# Substitutions in a minibinder against an Arthrobacter PepSY protein

The target is a PepSY domain-containing protein from Arthrobacter, possibly a single domain of it.

Target sequence: MPGSAAVDVDYSDDRQGWEVELISGGTEHEVLVLADGSEVLDQRDKGPADEEDRLAIESATVSLSEAIQTAQQAAAGDLEEASLEDEGDKPVWEVEIRAEGGGLTEVVIDAVSGEQIR

Starting minibinder, 66 residues: MSLEEEYERLKRELEEVLRSGDPERVRRFAEEYRAFARRAGGESRGRSLGLVLIMAMIALWLEAQQ

Predicted complex (target, then binder):
Amino acid sequence: MPGSAAVDVDYSDDRQGWEVELISGGTEHEVLVLADGSEVLDQRDKGPADEEDRLAIESATVSLSEAIQTAQQAAAGDLEEASLEDEGDKPVWEVEIRAEGGGLTEVVIDAVSGEQIR
Amino acid sequence: MSLEEEYERLKRELEEVLRSGDPERVRRFAEEYRAFARRAGGESRGRSLGLVLIMAMIALWLEAQQ
């Protein structure tokens, strides 16, 4: 869908699925998808996206999927959450990966260059 | 066709289907996709994420057609 970007994904044990936030046409949407990707469990319109989020999306060239792929190559474990954030005047993807020992590792990726910052 | 090859094909087809603007085409694609997701799911969360994002985009597109 043109003009749509996924900006956040978070696994929810309580809801047994992935909470995906997308911004389309300046509006923020949340879609809850079953863990295997086969069904939508819930969907809602969350109102206008704030200006900070819109600016981050406009400048970002790295997608959520690309950021997660890079982060998973950098840190072993299962994805827990990934979100587009504004770090000063540049957008970054913050990706949280749960390591085998249960600890969370955060990988930060520049949303313009695709390079790992931290 | 392997699951990975089928997944790559579905990703390419998704772009064409959404661009068509035809809700019936999108609904038919969604049925094919759901069947694929059930066959491919059940591995690590990382592998299923691509499928999750595809489903979310389909759902958002269909809602926008109302």

The site on the target is largely hydrophobic. Its strands supply Val9, Trp18, Val20, Leu22, Val33 and Leu79, a helix adds Leu64, Ser65 and Ile68, and an acidic loop runs from Ala35 to Val40. The binder lays its third helix across this surface, while its second helix meets the loop.

All structures and effects described here come from computation, not measurement. Each mutant is made from, and compared with, the best design so far, called the reference.

## G41S, L53K and E63D

Would G41S, L53K and E63D together disrupt binding to the target?

Yes, predicted binding is severely disrupted, and the mutant cannot be placed reliably. In the reference, binder Leu53 sits against the target's Val20, Leu64 and Ser65, binder Glu63 hydrogen bonds to target Gln43, and binder Gly41 grazes target Asp36. A charged lysine in leucine's mostly hydrophobic niche is a likely culprit, though the three effects cannot be separated.

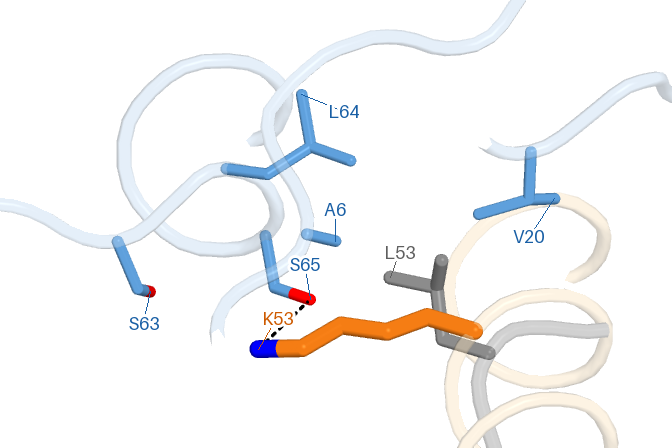
L53K, with the old side chain gray, the new one orange, and target residues including Val20, Leu64 and Ser65 blue. Throughout, dashed lines are the polar contacts of just the one model drawn; some don't hold up in repeat predictions, and the text doesn't count them.

## V52L and M55I

What's the binding verdict on V52L with M55I?

Unfavorable: binding is predicted to be far weaker, with no dependable arrangement of the complex. On the reference's third helix, Val52 rests on target Trp18 and Val33, and Met55 on target Val33 and Val40. Both substitutions stay hydrophobic, which suggests a problem of shape, either leucine's length or isoleucine's branching.

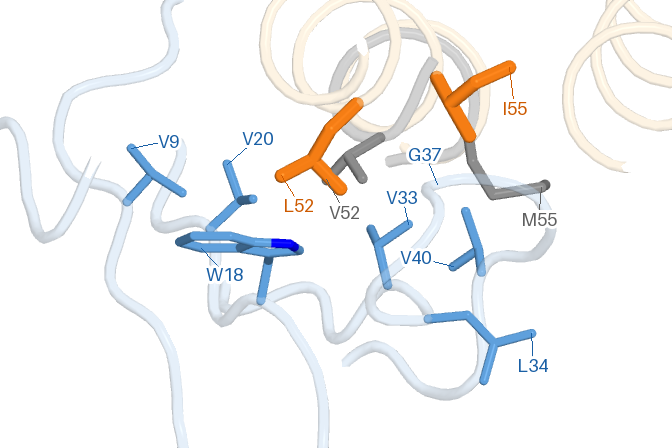
V52L and M55I beside target Trp18, Val33 and Val40.

## A37Q and L53N

Is A37Q with L53N a favorable change for binding?

No, it is computed to be strongly unfavorable, and no convincing complex emerges. Binder Ala37 ordinarily meets target Ser38, and binder Leu53 lies between target Val20 and Leu64. This second failure with a polar residue at 53 suggests that the position needs a hydrophobic one, although the larger glutamine at 37 may share the blame.

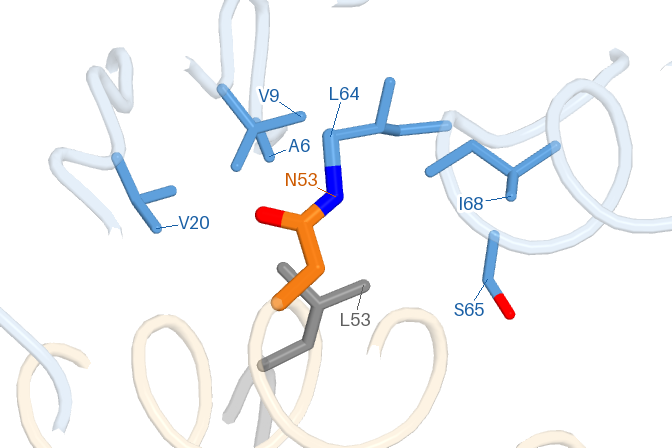
L53N among target Val9, Val20, Leu64, Ser65 and Ile68.

## A37V and L51F

Would A37V with L51F give a better binder than the reference?

No, the prediction is an equivalent binder, so the starting design stays. Binder Val37 keeps alanine's contact with target Ser38 and adds Gly37. Binder Phe51, like the leucine before it, only skims target Asp36 and Gly37, so its ring apparently finds little to bury. Elsewhere, binder Arg45 loses contact with target Trp18.

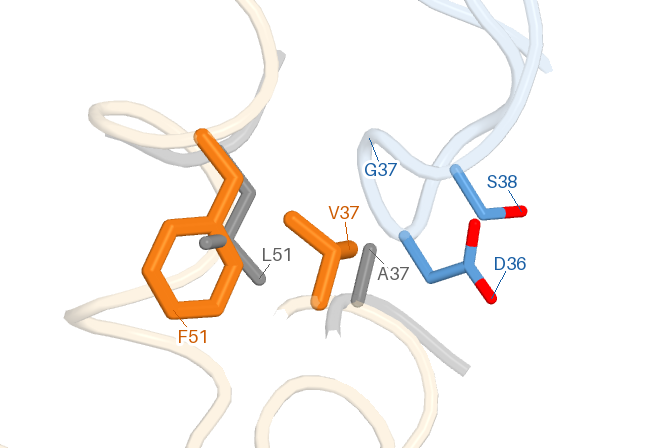
A37V and L51F next to target Asp36, Gly37 and Ser38.

## L49V and L51N

Assume L49V and L51N are introduced. Is binding predicted to drop?

No, it is predicted to rise, and this mutant becomes the reference. Binder Leu49 touches target Val9, Ile68 and Leu79, whereas valine touches Trp18 and Leu79. Binder Asn51 still only brushes target Asp36 and Gly37. Meanwhile, binder Met57 gains target Met1, and binder Met55 leaves target Val33 and Val40. The shorter valine may seat the helix better, or asparagine may suit the polar loop, but neither can be credited alone.

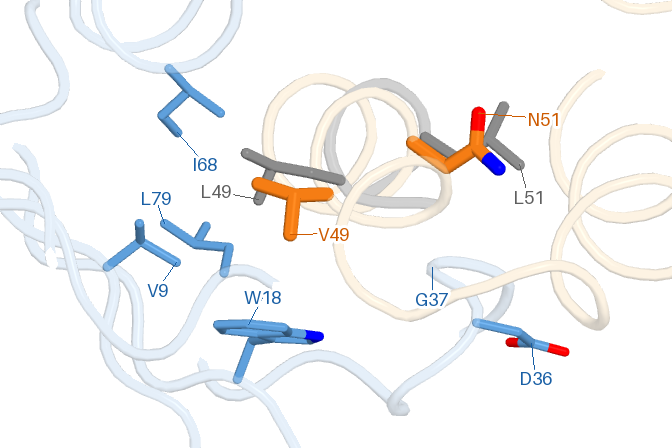
L49V and L51N with target Val9, Trp18, Asp36, Gly37, Ile68 and Leu79.

## V49F

What happens to binding when the binder carries V49F?

It is expected to deteriorate. Phenylalanine keeps target Leu79 and reaches Val9 and Ile68, but gives up Trp18, and binder Leu53 loses target Val20. The ring may prop the helix away from the strands, at the expense of a neighbor's packing.

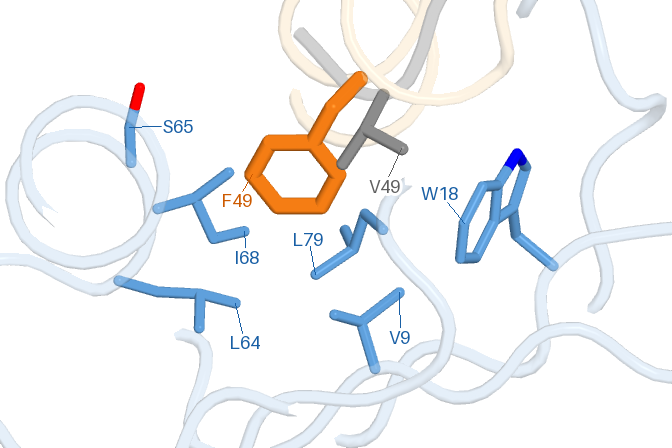
V49F among target Val9, Trp18, Ile68 and Leu79.

## R38F and L60Y

Would R38F with L60Y disrupt binding to the target?

Yes, modelled binding weakens. Binder Arg38 lightly touches target Asp36, Ser38 and Glu39, while phenylalanine holds no lasting contact. Binder Leu60 lies on target Leu22 and His29; tyrosine keeps His29, adds Ser4 and hydrogen bonds to Ser24, but leaves Leu22. The cost could come from that lost hydrophobic contact or from removing a positive charge beside the acidic loop.

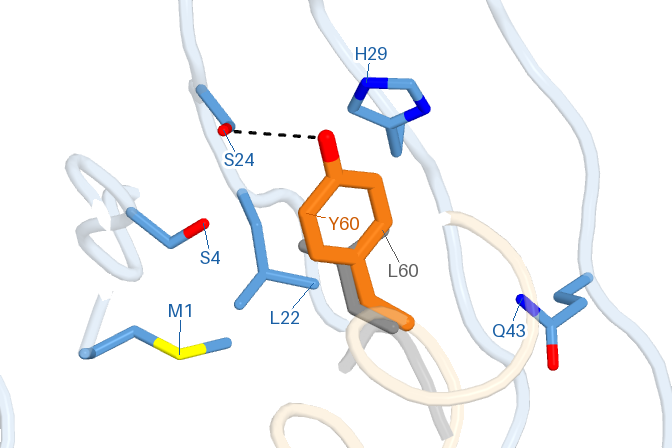
L60Y near target Ser4, Leu22, Ser24 and His29.

## V49W

What's the binding verdict on V49W?

Unfavorable: weaker binding is predicted. Tryptophan reaches the target's Ser65, Ile68, Gln69 and Leu79 and hydrogen bonds to its Gln72. Like phenylalanine, however, it loses target Trp18, and binder Val52 also parts from target Gly37. Both aromatic results suggest that compact fit matters more at 49 than extra contacts.

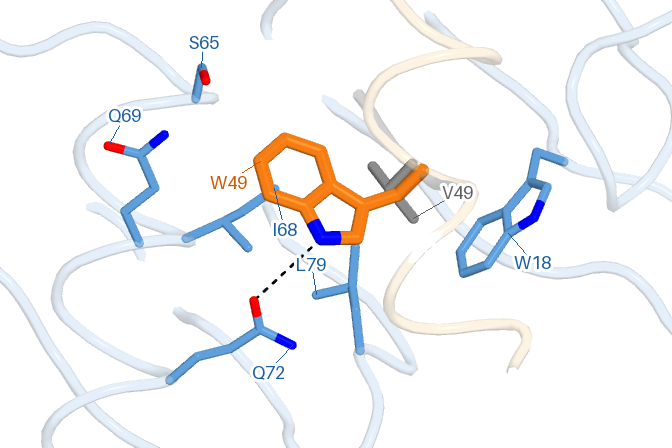
V49W with target Trp18, Ser65, Ile68, Gln69, Gln72 and Leu79.

## L60W and W61L

Is L60W with W61L a favorable change for binding?

No, it is predicted to be highly unfavorable, leaving the binder's placement uncertain. In the reference, binder Leu60 contacts target Leu22 and His29, and binder Trp61 contacts target Met1. Tryptophan may be too bulky at 60, though removing the ring at 61 could also matter.

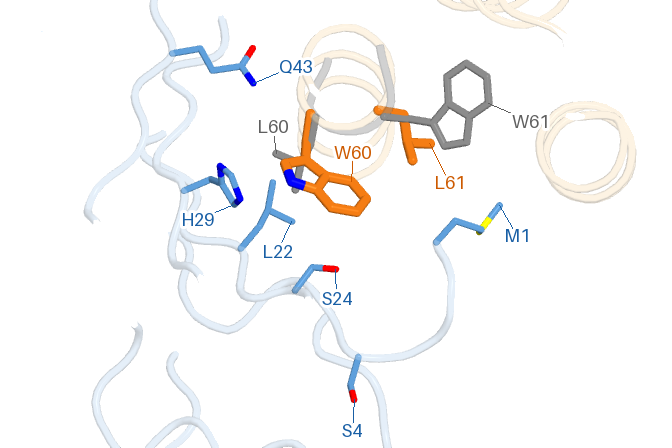
L60W and W61L near target Met1, Leu22, Ser24 and His29.

## A37Y

Would A37Y give a better binder than the reference?

No, the prediction is a far worse binder. Alanine's contact with target Ser38 gives way to tyrosine's with Asp36, and binder Val52 loses target Gly37. Since valine is tolerated at 37 in an earlier mutant, the space against the loop probably accepts a modest side chain but not a large ring.

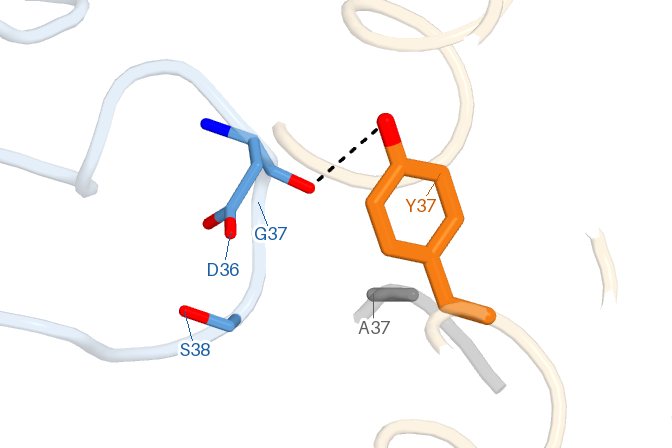
A37Y beside target Asp36, Gly37 and Ser38.

## V52A

Assume V52A is introduced. Is binding predicted to drop?

No, it is predicted to rise, and V52A joins the reference. Alanine retains target Trp18 and Val33 while letting go of Gly37. Binder Val49 gains target Val9 and Ile68, and binder Ser48 gains a hydrogen bond to the backbone of target Ala35. In exchange, binder Arg34 loses its hydrogen bond to the backbone of target Ser38, and binder Met57 leaves target Met1. A smaller side chain plausibly lets the helix settle closer, which also fits the poor showing of the mutant containing V52L.

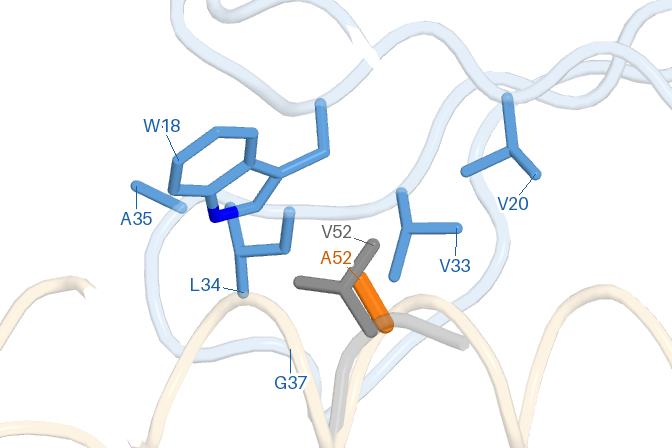
V52A facing target Trp18, Val20, Val33 and Gly37.

## K11R

What happens to binding when the binder carries K11R?

It is expected to stay level, and the substitution is not kept. Neither lysine nor arginine at this first-helix position makes a persistent contact with the target, and the charge is unchanged.

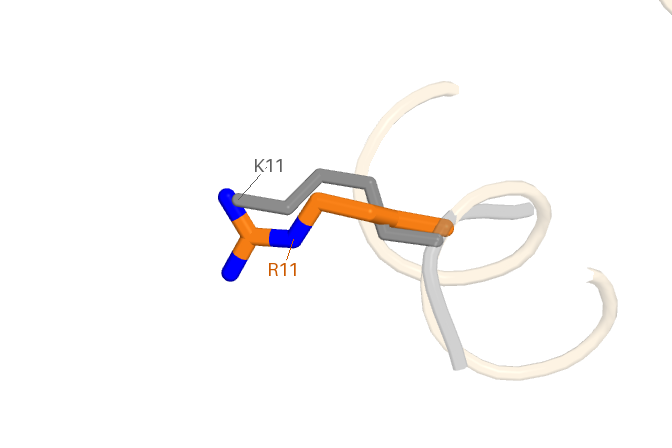
K11R, with no target residue near enough to be drawn.

## M57E

Would M57E disrupt binding to the target?

No, predicted binding looks undisturbed, and the reference keeps methionine. Either side chain only grazes target Ser4 and Leu22, so the new charge can probably stay in water. Binder Ala56 gains contact with target Leu22, without evident benefit.

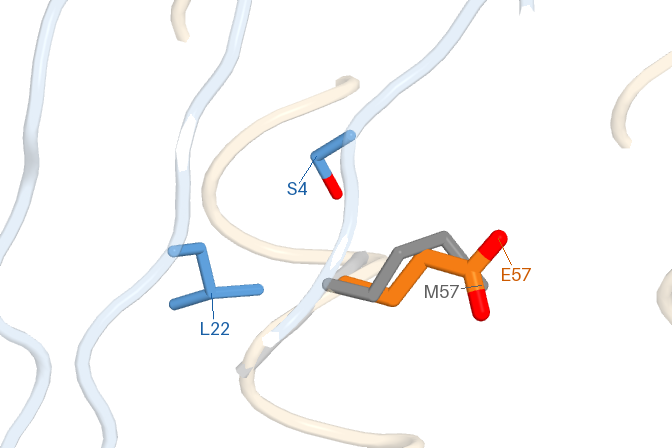
M57E near target Ser4 and Leu22.

## L60F

What's the binding verdict on L60F?

Unfavorable: computed binding is weaker. Leucine contacts target Leu22, Ser24 and His29, while phenylalanine keeps only Ser24 and His29. This mutant isolates position 60 and agrees with those carrying tyrosine or tryptophan there, suggesting that a branched aliphatic side chain fits against target Leu22 better than a flat ring.

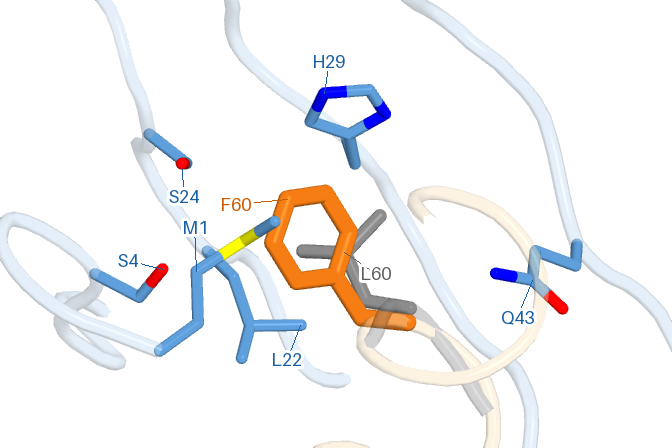
L60F beside target Leu22, Ser24 and His29.

## A30E, G46L and S48A

Are A30E, G46L and S48A together a favorable change for binding?

Yes, they are predicted to be favorable, and all three enter the reference. Binder position 30, on the second helix, has no stable target contact before or after. Binder Gly46 brushes target Gln72, and leucine brushes Ile68 as well. Binder Ala48 stays against target Asp36 but lacks serine's hydrogen bonds to target Trp18 and the Ala35 backbone.

The contacts do not explain the gain. Leucine and alanine favor helices more than glycine and serine do, so a steadier third helix is one possibility, but no substitution is tested alone.

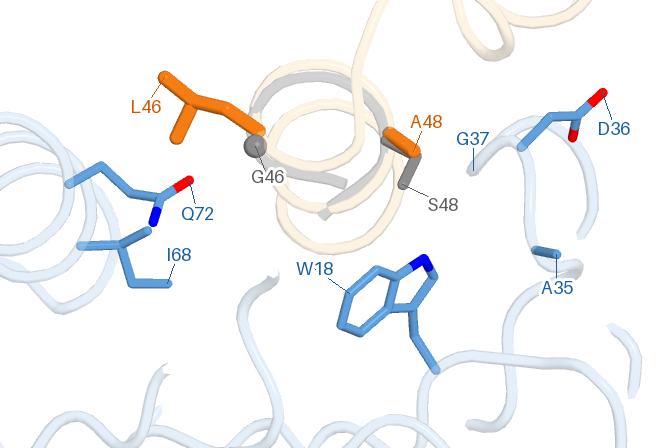
S48A and G46L with target Trp18, Ala35, Asp36, Ile68 and Gln72.

## M57E alongside A30E, G46L and S48A

Would M57E give a better binder on this updated reference?

No, an equivalent binder is predicted, and methionine stays. Both residues again make only glancing contact with target Ser4 and Leu22, consistent with a tolerant position at the rim of the interface.

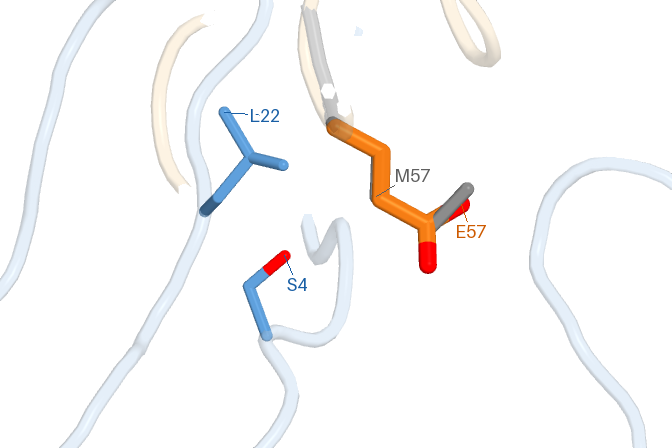
M57E alongside target Ser4 and Leu22.

## What this target wants from a binder

The best design carries A30E, G46L, S48A, L49V, L51N and V52A. It is predicted to bind far better than the starting design, with a confidently modelled interface.

Its sequence: MSLEEEYERLKRELEEVLRSGDPERVRRFEEEYRAFARRAGGESRLRAVGNALIMAMIALWLEAQQ

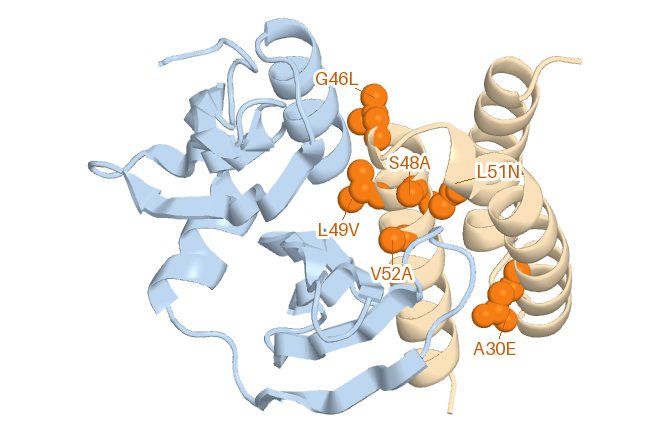
The whole complex, with the target pale blue, the binder pale orange and the side chains that differ from the start as orange spheres.

The predictions favor a third helix with a compact hydrophobic face. Binder Val49 meets target Val9, Trp18, Ile68 and Leu79, while the small Ala52 fits against target Trp18 and Val33. Leucine suits binder position 53, against target Val20 and Leu64, and position 60, against target Leu22 and His29. Binder Arg45, Ala56 and Ala59 extend this face, though no substitution tests them.

Along the target's loop, the favored design uses small or polar side chains. Binder Ala37 and Ala48 rest on target Ser38 and Asp36 respectively, binder Asn51 hydrogen bonds to the backbone of target Asp36, and binder Arg38 forms a salt bridge with target Glu39.

The predictions argue against aromatic rings at binder positions 37, 49 and 60, even where they bring new contacts. Polar residues at 53 and added bulk at 52 also look worth avoiding, although those warnings draw on mutants with several substitutions.